Researcher: The target is the putative aliphatic sulfonates-binding protein from Komagataeibacter.

Target sequence: MKRYSRRTILAGLGMALSSPVWAARGAHAAQDTTIRIGYQQYGTLVVLRHSGLLERALAPAGIRVRWSEFIAGPQLLQALAADAIDIGETGNAPPVMAQAAWPDGLAYIGCSAPAPHGEGVLVPASSPIQAAADLKGRRIALNRGSNVHYLLLALLQRAGIAWTDIHPVYLPPAAGRAAFETGQVDAWAIWDPYLSAALMDTQARLLVDAQGVTTNRQFLIASRPFADRNPGNVFTLLAQARQDCVQWAADHADTLTTDIAASTGLSRPVITRALAQLALRPAPLDQAVVTEQQEIAATLFHARLIPGVPDIRAIVRGA

Starting minibinder: MSKERLQAAARVILVFNDGGPDDVDPNKPLTEEQIEEVVKNSVLPLIEDYPDVAEALKEVLRAL

In silico complex, binder last:
Amino acid sequence: MKRYSRRTILAGLGMALSSPVWAARGAHAAQDTTIRIGYQQYGTLVVLRHSGLLERALAPAGIRVRWSEFIAGPQLLQALAADAIDIGETGNAPPVMAQAAWPDGLAYIGCSAPAPHGEGVLVPASSPIQAAADLKGRRIALNRGSNVHYLLLALLQRAGIAWTDIHPVYLPPAAGRAAFETGQVDAWAIWDPYLSAALMDTQARLLVDAQGVTTNRQFLIASRPFADRNPGNVFTLLAQARQDCVQWAADHADTLTTDIAASTGLSRPVITRALAQLALRPAPLDQAVVTEQQEIAATLFHARLIPGVPDIRAIVRGA
Amino acid sequence: MSKERLQAAARVILVFNDGGPDDVDPNKPLTEEQIEEVVKNSVLPLIEDYPDVAEALKEVLRAL
């Protein structure tokens, strides 16, 4: 390539040459950027994913979204810490656990309105267990470090029962359901859609939910390195897409229910119930929310699940 | 993956799992042996269970 007429293609440098736009490409910030988002089978982000609203909002900036499904918040946050995703949605306890282990590595970027009916403790319909106080000495299935771990801790504390007075059986949701249905545990602490599935499809009854105990908000968490870059102003576009998703879900309730039923393998009536208990509407990350999360942190520390009490406010993005 | 990020990932994995290296001091960095134990025991199942993030998770194993 000794002459200018060789079209100025720098094939040996791996640069995208060939046209006068290669210099302009270097000036654009969002060249084939992909943001990696973790979601669960149930929550606000799975609804947003089905809507396509975020992808449409990001397309003008050339930003793509890769969605990855996780079984629970703990697994999602392990993947986030391992740099496998950039953003994820979890219940309320997992971010507190992760912050305690990685104090400067996470950021709260959003949350939902309260949804206290979306988690609870199930017992068999024939069970003699009638109140949280009756859980003493019982085998209780739960996903370790999840929102229902905190719910169960809070319920036992109110009933004057020490954690050491129960027999926790740490199981992910599918295995927890199997253990519950076969009588291998006496109770099961779980969230939707598994909560609704068990209530509708098995001989289960709801002992108690989170009403009056905890808000059971969903939280959007980013890794701090990703949050500091904020490529393409993604957090502003995500916040707008989440807000727009409220009306979208109302307008597309039947299609949304069909799609989630297909992706979960659960019946439409189960998904209808679970969606009715979902708080899709965003809420501000205000002092009330910080206080709620700080109480969770104190409870987890007292229970010896974390080695210190993280400062929730320190990692809330206040824009 | 930097050594600092690998340390952080291992600590987050450890806080969520009830099995792990004995005698972990929460006020000290995990040793290389502790990190290897935590990562191998927890990241390999994540790779199998979450194939759409498997390549990113394999980078964690390569950082050992």
């Amino acid at each position: 390539m000794k002459r200018y007429s060789r079209r100025t293609i720098l094939a040996g440098l791996g640069m995208a040459l060939s046209s006068p736009v290669w210099a302009a490409r270097g000036a654009h910030a969002a060249q084939d950027t992909t943001i990696r988002i973790g979601y669960q089978q149930y929550g606000t982000l799975v609804v947003l994913r089905h809507s396509g609203l975020l992808e449409r909002a990001l397309a003008p900036a050339g930003i793509r979204v890769r969605w990855s499904e996780f079984i629970a918040g703990p697994q999602l946050l392990q993947a986030l810490a391992a740099d496998a995703i950039d953003i994820g949605e979890t219940g309320n306890a997992p971010p507190v656990m992760a912050q305690a282990a990685w104090p400067d590595g996470l950021a709260y970027i959003g949350c939902s309105a309260p949804a206290p009916h979306g988690e609870g403790v199930l017992v068999p319909a024939s069970s003699p267990i009638q109140a949280a106080a009756d859980l003493k000495g019982r085998r209780i299935a739960l996903n370790r470090g999840s929102n229902v771990h905190y719910l169960l801790l809070a319920l036992l504390q109110r009933a004057g029962i020490a954690w050491t007075d129960i027999h926790p059986v740490y199981l992910p949701p599918a295995a927890g359901r199997a253990a519950f249905e076969t009588g291998q545990v006496d109770a099961w602490a779980i969230w939707d859609p598994y909560l609704s599935a068990a209530l509708m499809d098995t001989q289960a009854r709801l002992l108690v939910d989170a009403q009056g105990v905890t808000t059971n908000r969903q939280f959007l968490i980013a890794s701090r390195p990703f949050a500091d870059r904020n490529p393409g102003n993604v957090f502003t576009l995500l916040a707008q897409a989440r807000q727009d998703c409220v009306q979208w879900a109302a307008d597309h309730a039947d299609t949304l229910t069909t799609d989630i039923a297909a992706s979960t393998g659960l019946s439409r009536p189960v998904i209808t119930r679970a969606l009715a208990q979902l708080a899709l509407r965003p809420a501000p990350l205000d002092q009330a929310v910080v206080t709620e999360q700080q109480e969770i942190a104190a409870t987890l520390f007292h229970a010896r699940l974390i080695p210190g009490v993280p400062d929730i406010r320190a990692i809330v993005r206040g824009a | 993956m930097s050594k600092e990020r690998l340390q952080a990932a291992a600590r987050v994995i450890l806080v969520f799992n009830d099995g792990g290296p004995d005698d972990v001091d929460p006020n000290k960095p995990l040793t290389e042996e502790q990190i290897e134990e935590v990562v191998k025991n927890s990241v390999l199942p994540l790779i199998e269970d979450y194939p759409d993030v498997a390549e990113a998770l394999k980078e964690v194993l390569r950082a050992l």

Modeller: Every structure and binding outcome here is a computed prediction, not a measurement.

Researcher: What does Ala9Leu/Tyr50Glu do to the binder? Ala9, in helix 1, rests on target Ala81. Loop residue Tyr50 lies against target Phe70 and Gln75 and hydrogen-bonds to the Ile71 backbone.

Modeller: This variant ranks higher and becomes the working design. Leu9 covers target Ala81 and Ala82, while Glu50 only grazes target Glu69. Better coverage of those small nonpolar side chains may outweigh the lost aromatic packing, though neither edit is tested alone.

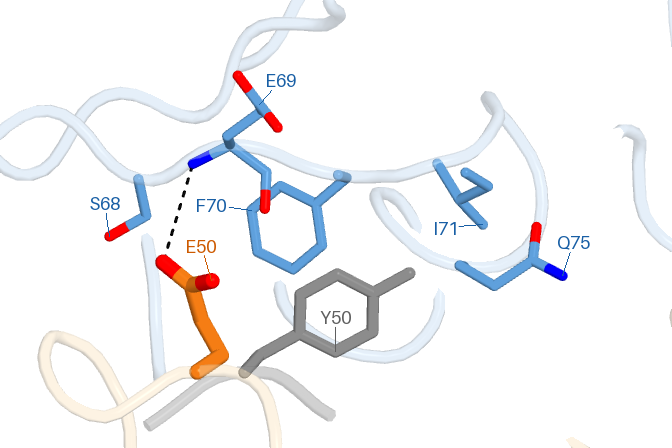
Tyr50Glu, with the old side chain gray, the new one orange, and target Ser68, Glu69, Phe70, Ile71 and Gln75 blue. Throughout, dashed lines are the polar contacts of just the one model drawn; the text counts only contacts that most of the models share.

Researcher: What about Arg11Met/Asp49Ser? Arg11, in helix 1, touches target Ala101 and hydrogen-bonds to its backbone. Asp49, in helix 2, has no lasting contact.

Modeller: It ranks higher, so both edits carry forward. Met11 still meets target Ala101, without the hydrogen bond, and Ser49 brushes target Ile71. The binder shifts, bringing its Glu50 against target Gln75. Shedding charges near nonpolar surface may lower the cost of displacing water.

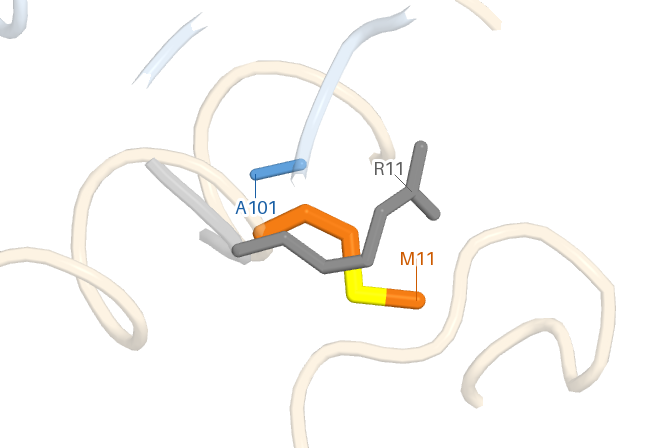
Arg11Met beside target Ala101.

Researcher: And Asp18Pro/Pro45Lys? Asp18, at the end of helix 1, skims target Arg144, while Pro45 in helix 2 has no steady partner.

Modeller: The ranking is essentially unchanged, and the working design stays. Pro18 settles against target Arg144 and Lys45 finds no partner, but binder Pro21 and Val24 lose their packing on target Pro307. Gain and loss may cancel.

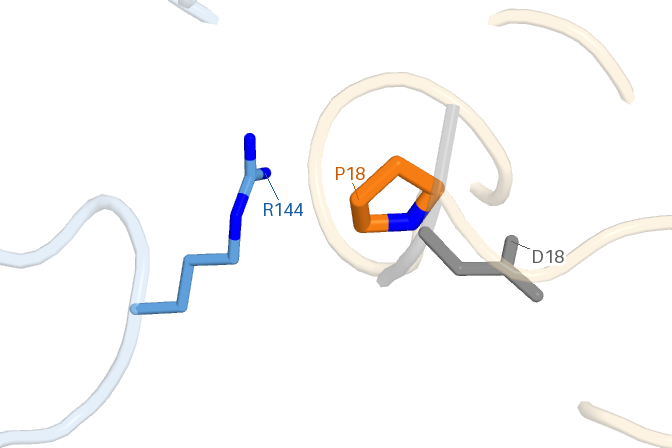
Asp18Pro beside target Arg144.

Researcher: How does Ala8Gly/Ile13Leu fare? Both sit in helix 1, Ala8 against target Trp102 and Ile13 just reaching target Gln78.

Modeller: The pair ranks higher and joins the working design. Gly8 hardly meets target Trp102, but Leu13 now packs against target Gln78, as does binder Leu46. Leucine branches farther from the backbone than isoleucine, which may suit that surface, although its share cannot be separated from glycine's.

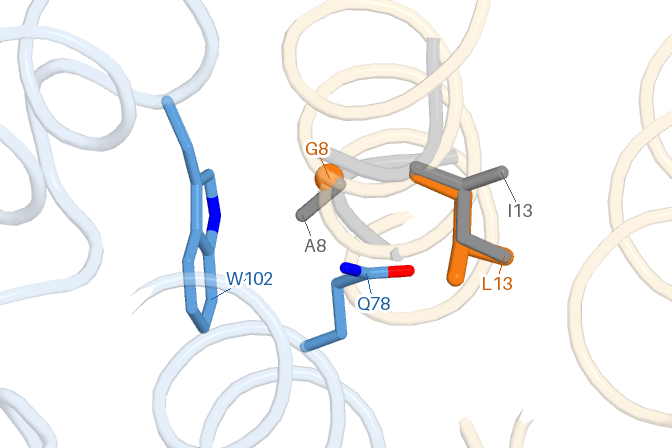
Ala8Gly/Ile13Leu with target Gln78 and Trp102.

Researcher: What happens with Arg5Asn/Leu46Ala? From helix 1, Arg5 hydrogen-bonds to the target backbone at Leu80 and Ala81 and touches target Asp83 and Trp102. Leu46, in helix 2, lies on target Gln75 and Gln78.

Modeller: It ranks far lower and is dropped. Asn5 retains only target Trp102, Ala46 loses steady contact, and binder Glu50 and Asp52 lose their bonds to the target backbone. Both replacements are probably too short to do their predecessors' jobs.

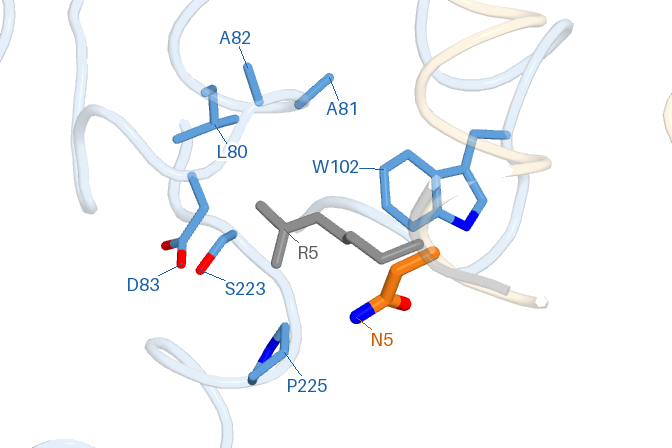
Arg5Asn with target Leu80, Ala81, Asp83 and Trp102.

Researcher: And the loop edits Asp22Gln/Val53Ile? Asp22 grazes target Arg304, and Val53 sits against target Phe70 and Ala84.

Modeller: That variant ranks lower, so neither is kept. Gln22 remains marginal, while Ile53 adds target Ala79 to valine's partners. The contacts do not explain the decline.

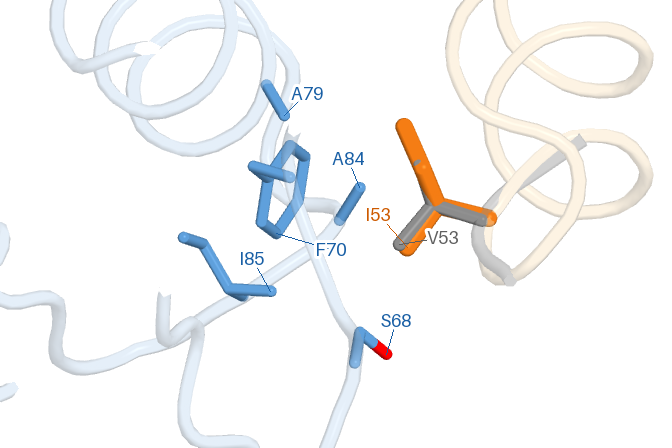
Val53Ile with target Phe70, Ala79 and Ala84.

Researcher: What of Leu46Gln/Ala56Asn? Leu46 covers target Gln75 and Gln78, and Ala56, in helix 3, touches target Ala84.

Modeller: It ranks far lower and is set aside. Asn56 hydrogen-bonds to the target backbone at Ala82 and Asp83, but Gln46 moves to target Ile71, and binder Glu50 loses its hold on target Ile71 and Gln75. The new bonds apparently cannot repay what is lost.

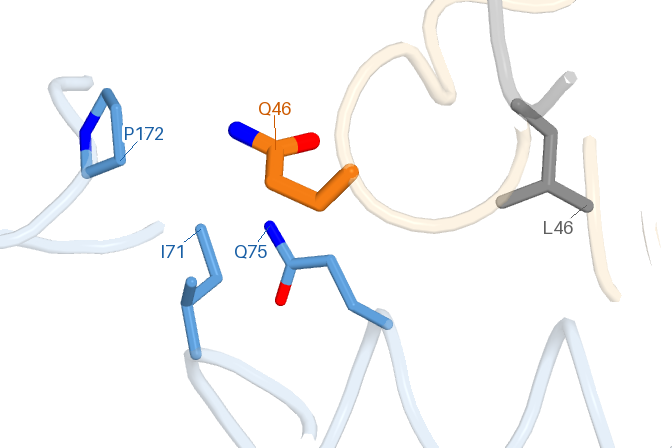
Leu46Gln with target Ile71, Gln75 and Pro172, the old binder overlaid on the new pose.

Researcher: How about Pro26Ile/Val53Ala? Loop residue Pro26 meets target Pro103, while Val53 meets target Phe70 and Ala84.

Modeller: This ranks lower, leaving the working design in place. Ile26 reaches target Pro307 as binder Pro21 and Val24 come off it, and Ala53 keeps only target Phe70. Either the altered loop packing or the smaller side chain could be responsible.

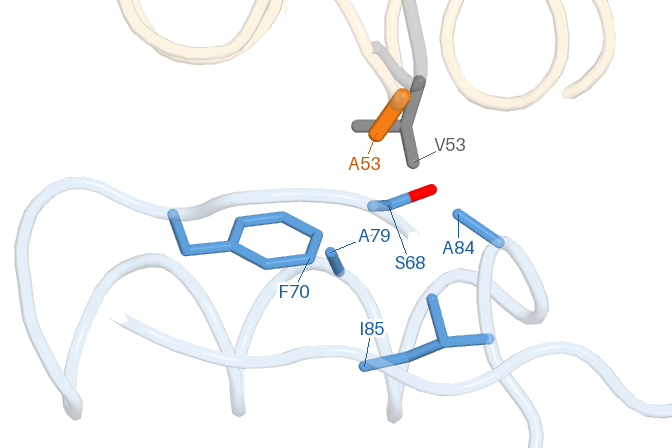
Val53Ala with target Phe70, Ala79 and Ala84.

Researcher: What does Phe16Trp/Leu57Glu do? Phe16, in helix 1, nestles among target Pro74, Leu77, Gln78, Pro94, Met97, Ala98 and Gly145. Leu57, in helix 3, brushes target Ala82 and Ala84.

Modeller: The variant ranks far lower and is discarded. Trp16 keeps those neighbours and adds backbone-mediated hydrogen bonds with target Tyr4, Arg144 and Gly145, while Glu57 has no steady contact. However, the binder shifts, and its Asn17 and Leu46 both release target Gln78. The larger ring may fit only at their expense, and a charge at binder position 57 may also hurt.

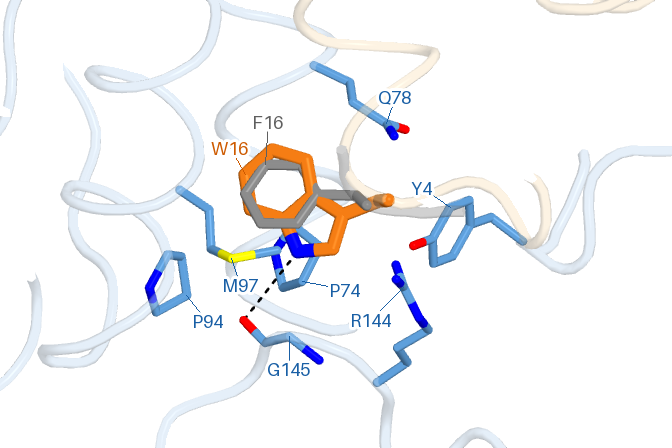
Phe16Trp with target Tyr4, Pro74, Gln78, Pro94, Met97, Arg144 and Gly145.

Researcher: And Gly8Glu/Leu46Gln? Gly8 scarcely reaches target Trp102, and Leu46 rests on target Gln75 and Gln78.

Modeller: Together they rank far lower and are not kept. Glu8 hydrogen-bonds to target Trp102 and Gln46 to target Gln78, but binder Arg5 loses target Leu80 and Asp83. Exposed hydrogen bonds compete with water, so they may be poor substitutes for packing. Each variant replacing Leu46 falls steeply, which implicates that leucine without isolating it.

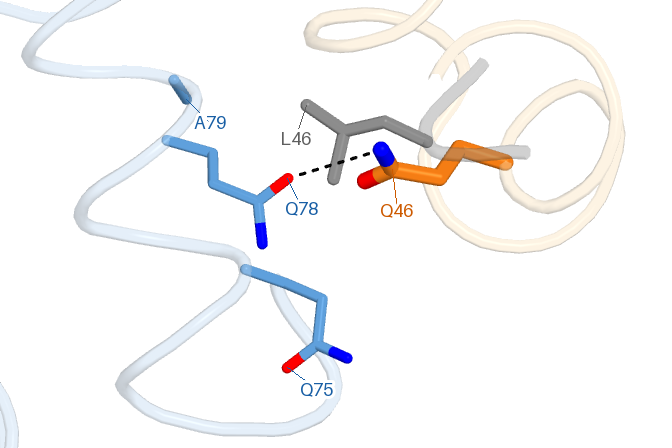
Leu46Gln with target Gln75, Gln78 and Ala79.

Researcher: Where does Leu9Phe/Ser49Asp land? Leu9 spans target Ala81 and Ala82, and Ser49 lightly touches target Ile71 and Gln75.

Modeller: It ranks far lower, so the working design stands. Phe9 meets the same alanines, Asp49 has no lasting contact, and binder Arg5 gains a salt bridge to target Asp83. These contacts offer no clear cause, though ring bulk or the restored charge could be costly.

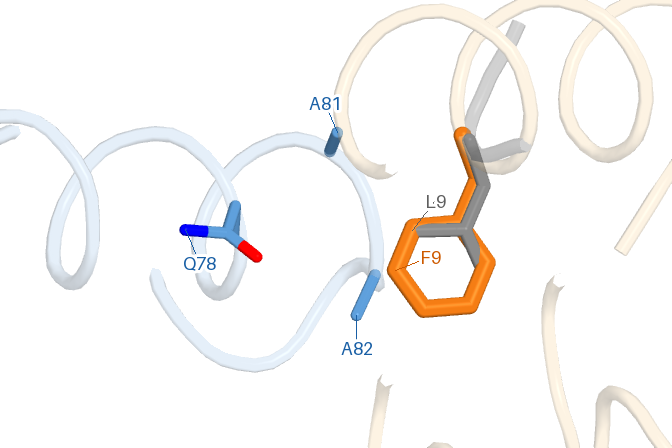
Leu9Phe with target Gln78, Ala81 and Ala82.

Researcher: What about Val12Ala/Val53Ile? Val12, in helix 1, contacts target Gln78, Ala81 and Trp102, and Val53 contacts target Phe70 and Ala84.

Modeller: This pair ranks far lower and is dropped. Ala12 only skims target Gln78 and Ala81, while Ile53 again adds target Ala79. The fall exceeds that of the earlier Ile53 variant, suggesting that alanine leaves a costly gap beneath the helix.

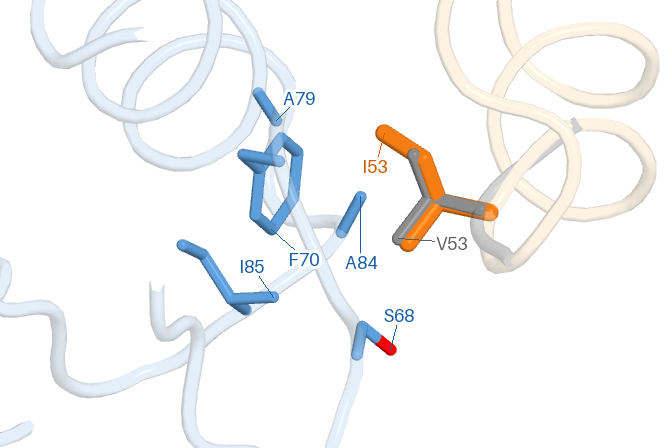
Val53Ile with target Ser68, Phe70, Ala79, Ala84 and Ile85.

Researcher: And Glu50Val/Val53Ala? In the working design, Glu50 lies along target Phe70, Ile71 and Gln75 and hydrogen-bonds to the Ile71 backbone. Val53 touches target Phe70 and Ala84.

Modeller: It ranks lower, and neither edit stays. Val50 retains only target Phe70, and Ala53 makes just glancing contacts. Valine's side chain cannot hydrogen-bond, and shortening both residues probably loosens this loop's grip.

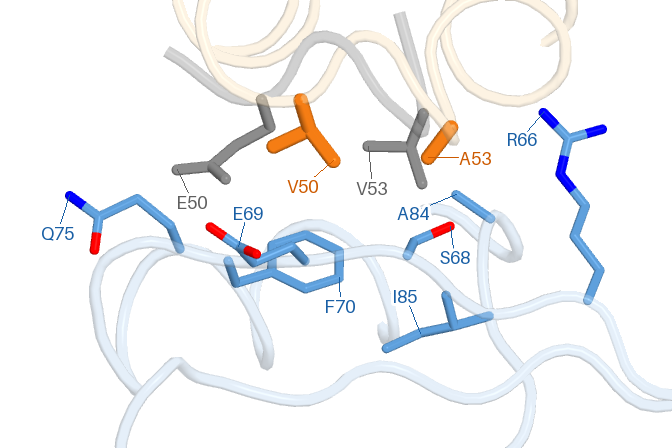
Glu50Val/Val53Ala with target Arg66, Ser68, Phe70, Gln75 and Ala84.

Researcher: How does Phe16Val/Ala56Phe fare? Phe16 occupies the pocket around target Leu77, Pro94 and Met97, and Ala56 rests on target Ala84.

Modeller: The variant ranks far lower and is rejected. No reliable binding arrangement emerges, so its contacts are unknown. Valine may underfill the pocket, or phenylalanine may crowd the place where alanine fits.

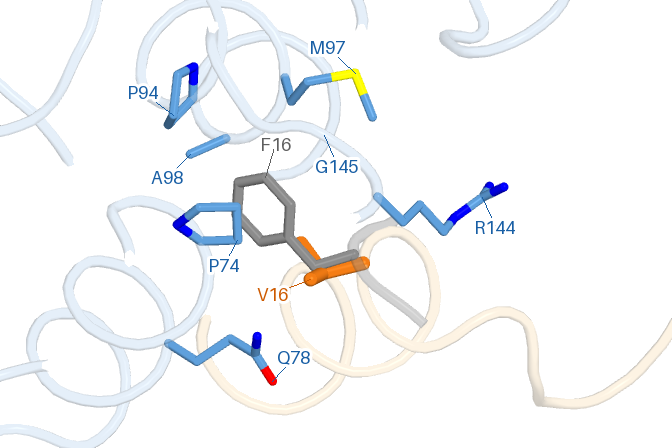
Phe16Val overlaid on the earlier design's pose, with target Pro74, Gln78, Pro94, Met97 and Ala98.

Researcher: What comes of Leu13Ile/Asp52Glu? Leu13 leans on target Gln78. Loop residue Asp52 touches target Ser68 and hydrogen-bonds to the backbone of target Glu69.

Modeller: It ranks lower and is not carried forward. Ile13 only grazes target Gln78, Glu52 bonds to target Ser68 instead, and binder Leu46 loses its packing. Both edits preserve chemical character, so branching or length probably matters.

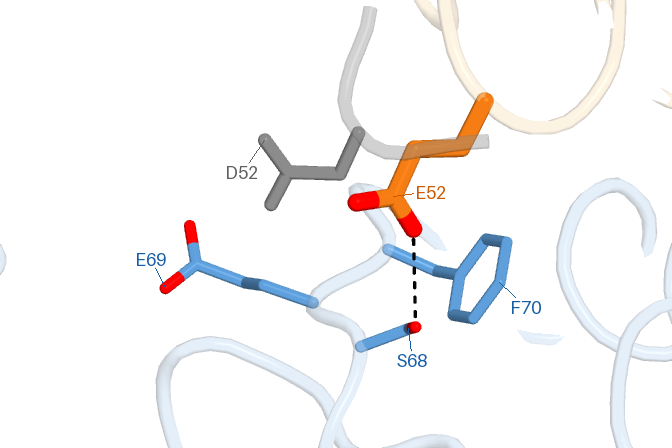
Asp52Glu with target Ser68, Glu69 and Phe70, the old binder overlaid on the new pose.

Researcher: And Leu13Ala/Glu50Gln? Leu13 meets target Gln78, while Glu50 engages target Phe70, Ile71 and Gln75.

Modeller: This ranks lower than the working design, which stays. Ala13 hardly reaches target Gln78, binder Asn17 loses its hydrogen bond there, and Gln50 keeps only target Phe70. Thinner packing and the missing hydrogen bonds may both contribute.

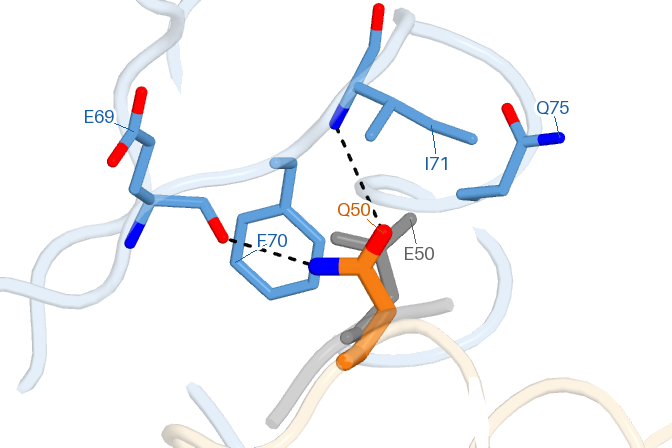
Glu50Gln with target Glu69, Phe70, Ile71 and Gln75.

Researcher: What about Val12His/Val24Leu? Val12 sits among target Gln78, Ala81 and Trp102, and loop residue Val24 touches target Pro307.

Modeller: It ranks far lower and is dropped. The binder's placement is too uncertain to assign contacts. A bulkier, polar histidine may not fit valine's space, though the loop edit could also play a part.

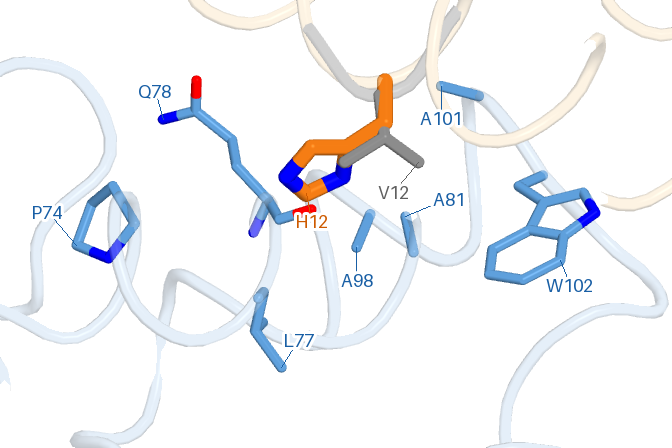
Val12His overlaid on the earlier design's pose, with target Gln78, Ala81 and Trp102.

Researcher: Which design is best overall?

Modeller: The one carrying Ala8Gly/Ala9Leu/Arg11Met/Ile13Leu/Asp49Ser/Tyr50Glu. It ranks far higher than the start, and its interface is predicted with confidence.

Final sequence: MSKERLQGLAMVLLVFNDGGPDDVDPNKPLTEEQIEEVVKNSVLPLIESEPDVAEALKEVLRAL

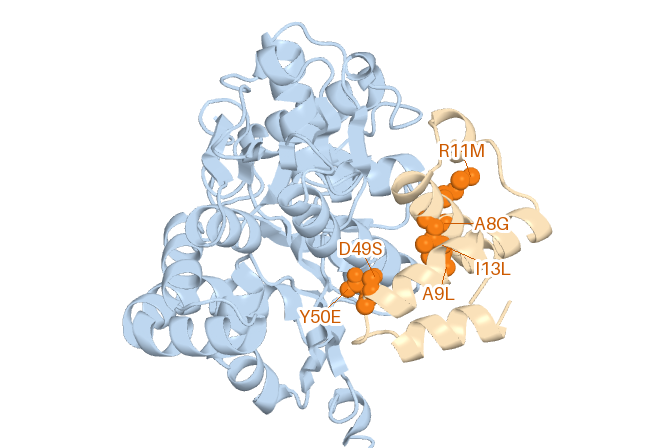
The final complex, with the target pale blue, the binder pale orange and side chains that differ from the start as orange spheres.

Researcher: What does this target want from a binder?

Modeller: The predictions favor closely fitted nonpolar side chains along helix 1, though paired edits make each preference an inference. Binder Phe16 fills the pocket around target Leu77, Pro94 and Met97, and a compact Val12 fits beside target Trp102. Binder Leu9 covers target Ala81 and Ala82, Met11 and Val15 cover target Ala101, and Leu13 joins helix 2's Leu46 on target Gln78.

Around that core, they favor polar side chains that reach the target backbone: binder Arg5, Glu50 and Asp52. Binder Asn17 bonds to target Gln78, Val53 suits target Phe70 and Ala84, and Pro21 and Val24 rest on target Pro307. A neutral serine appears preferable to aspartate at binder position 49.

The predictions argue against resizing binder positions 12, 16 and 53, shortening Arg5 or Leu13, putting phenylalanine at 9, or making 46 small or polar. They also disfavor gaining hydrogen bonds at the expense of the packing around target Gln75 and Gln78.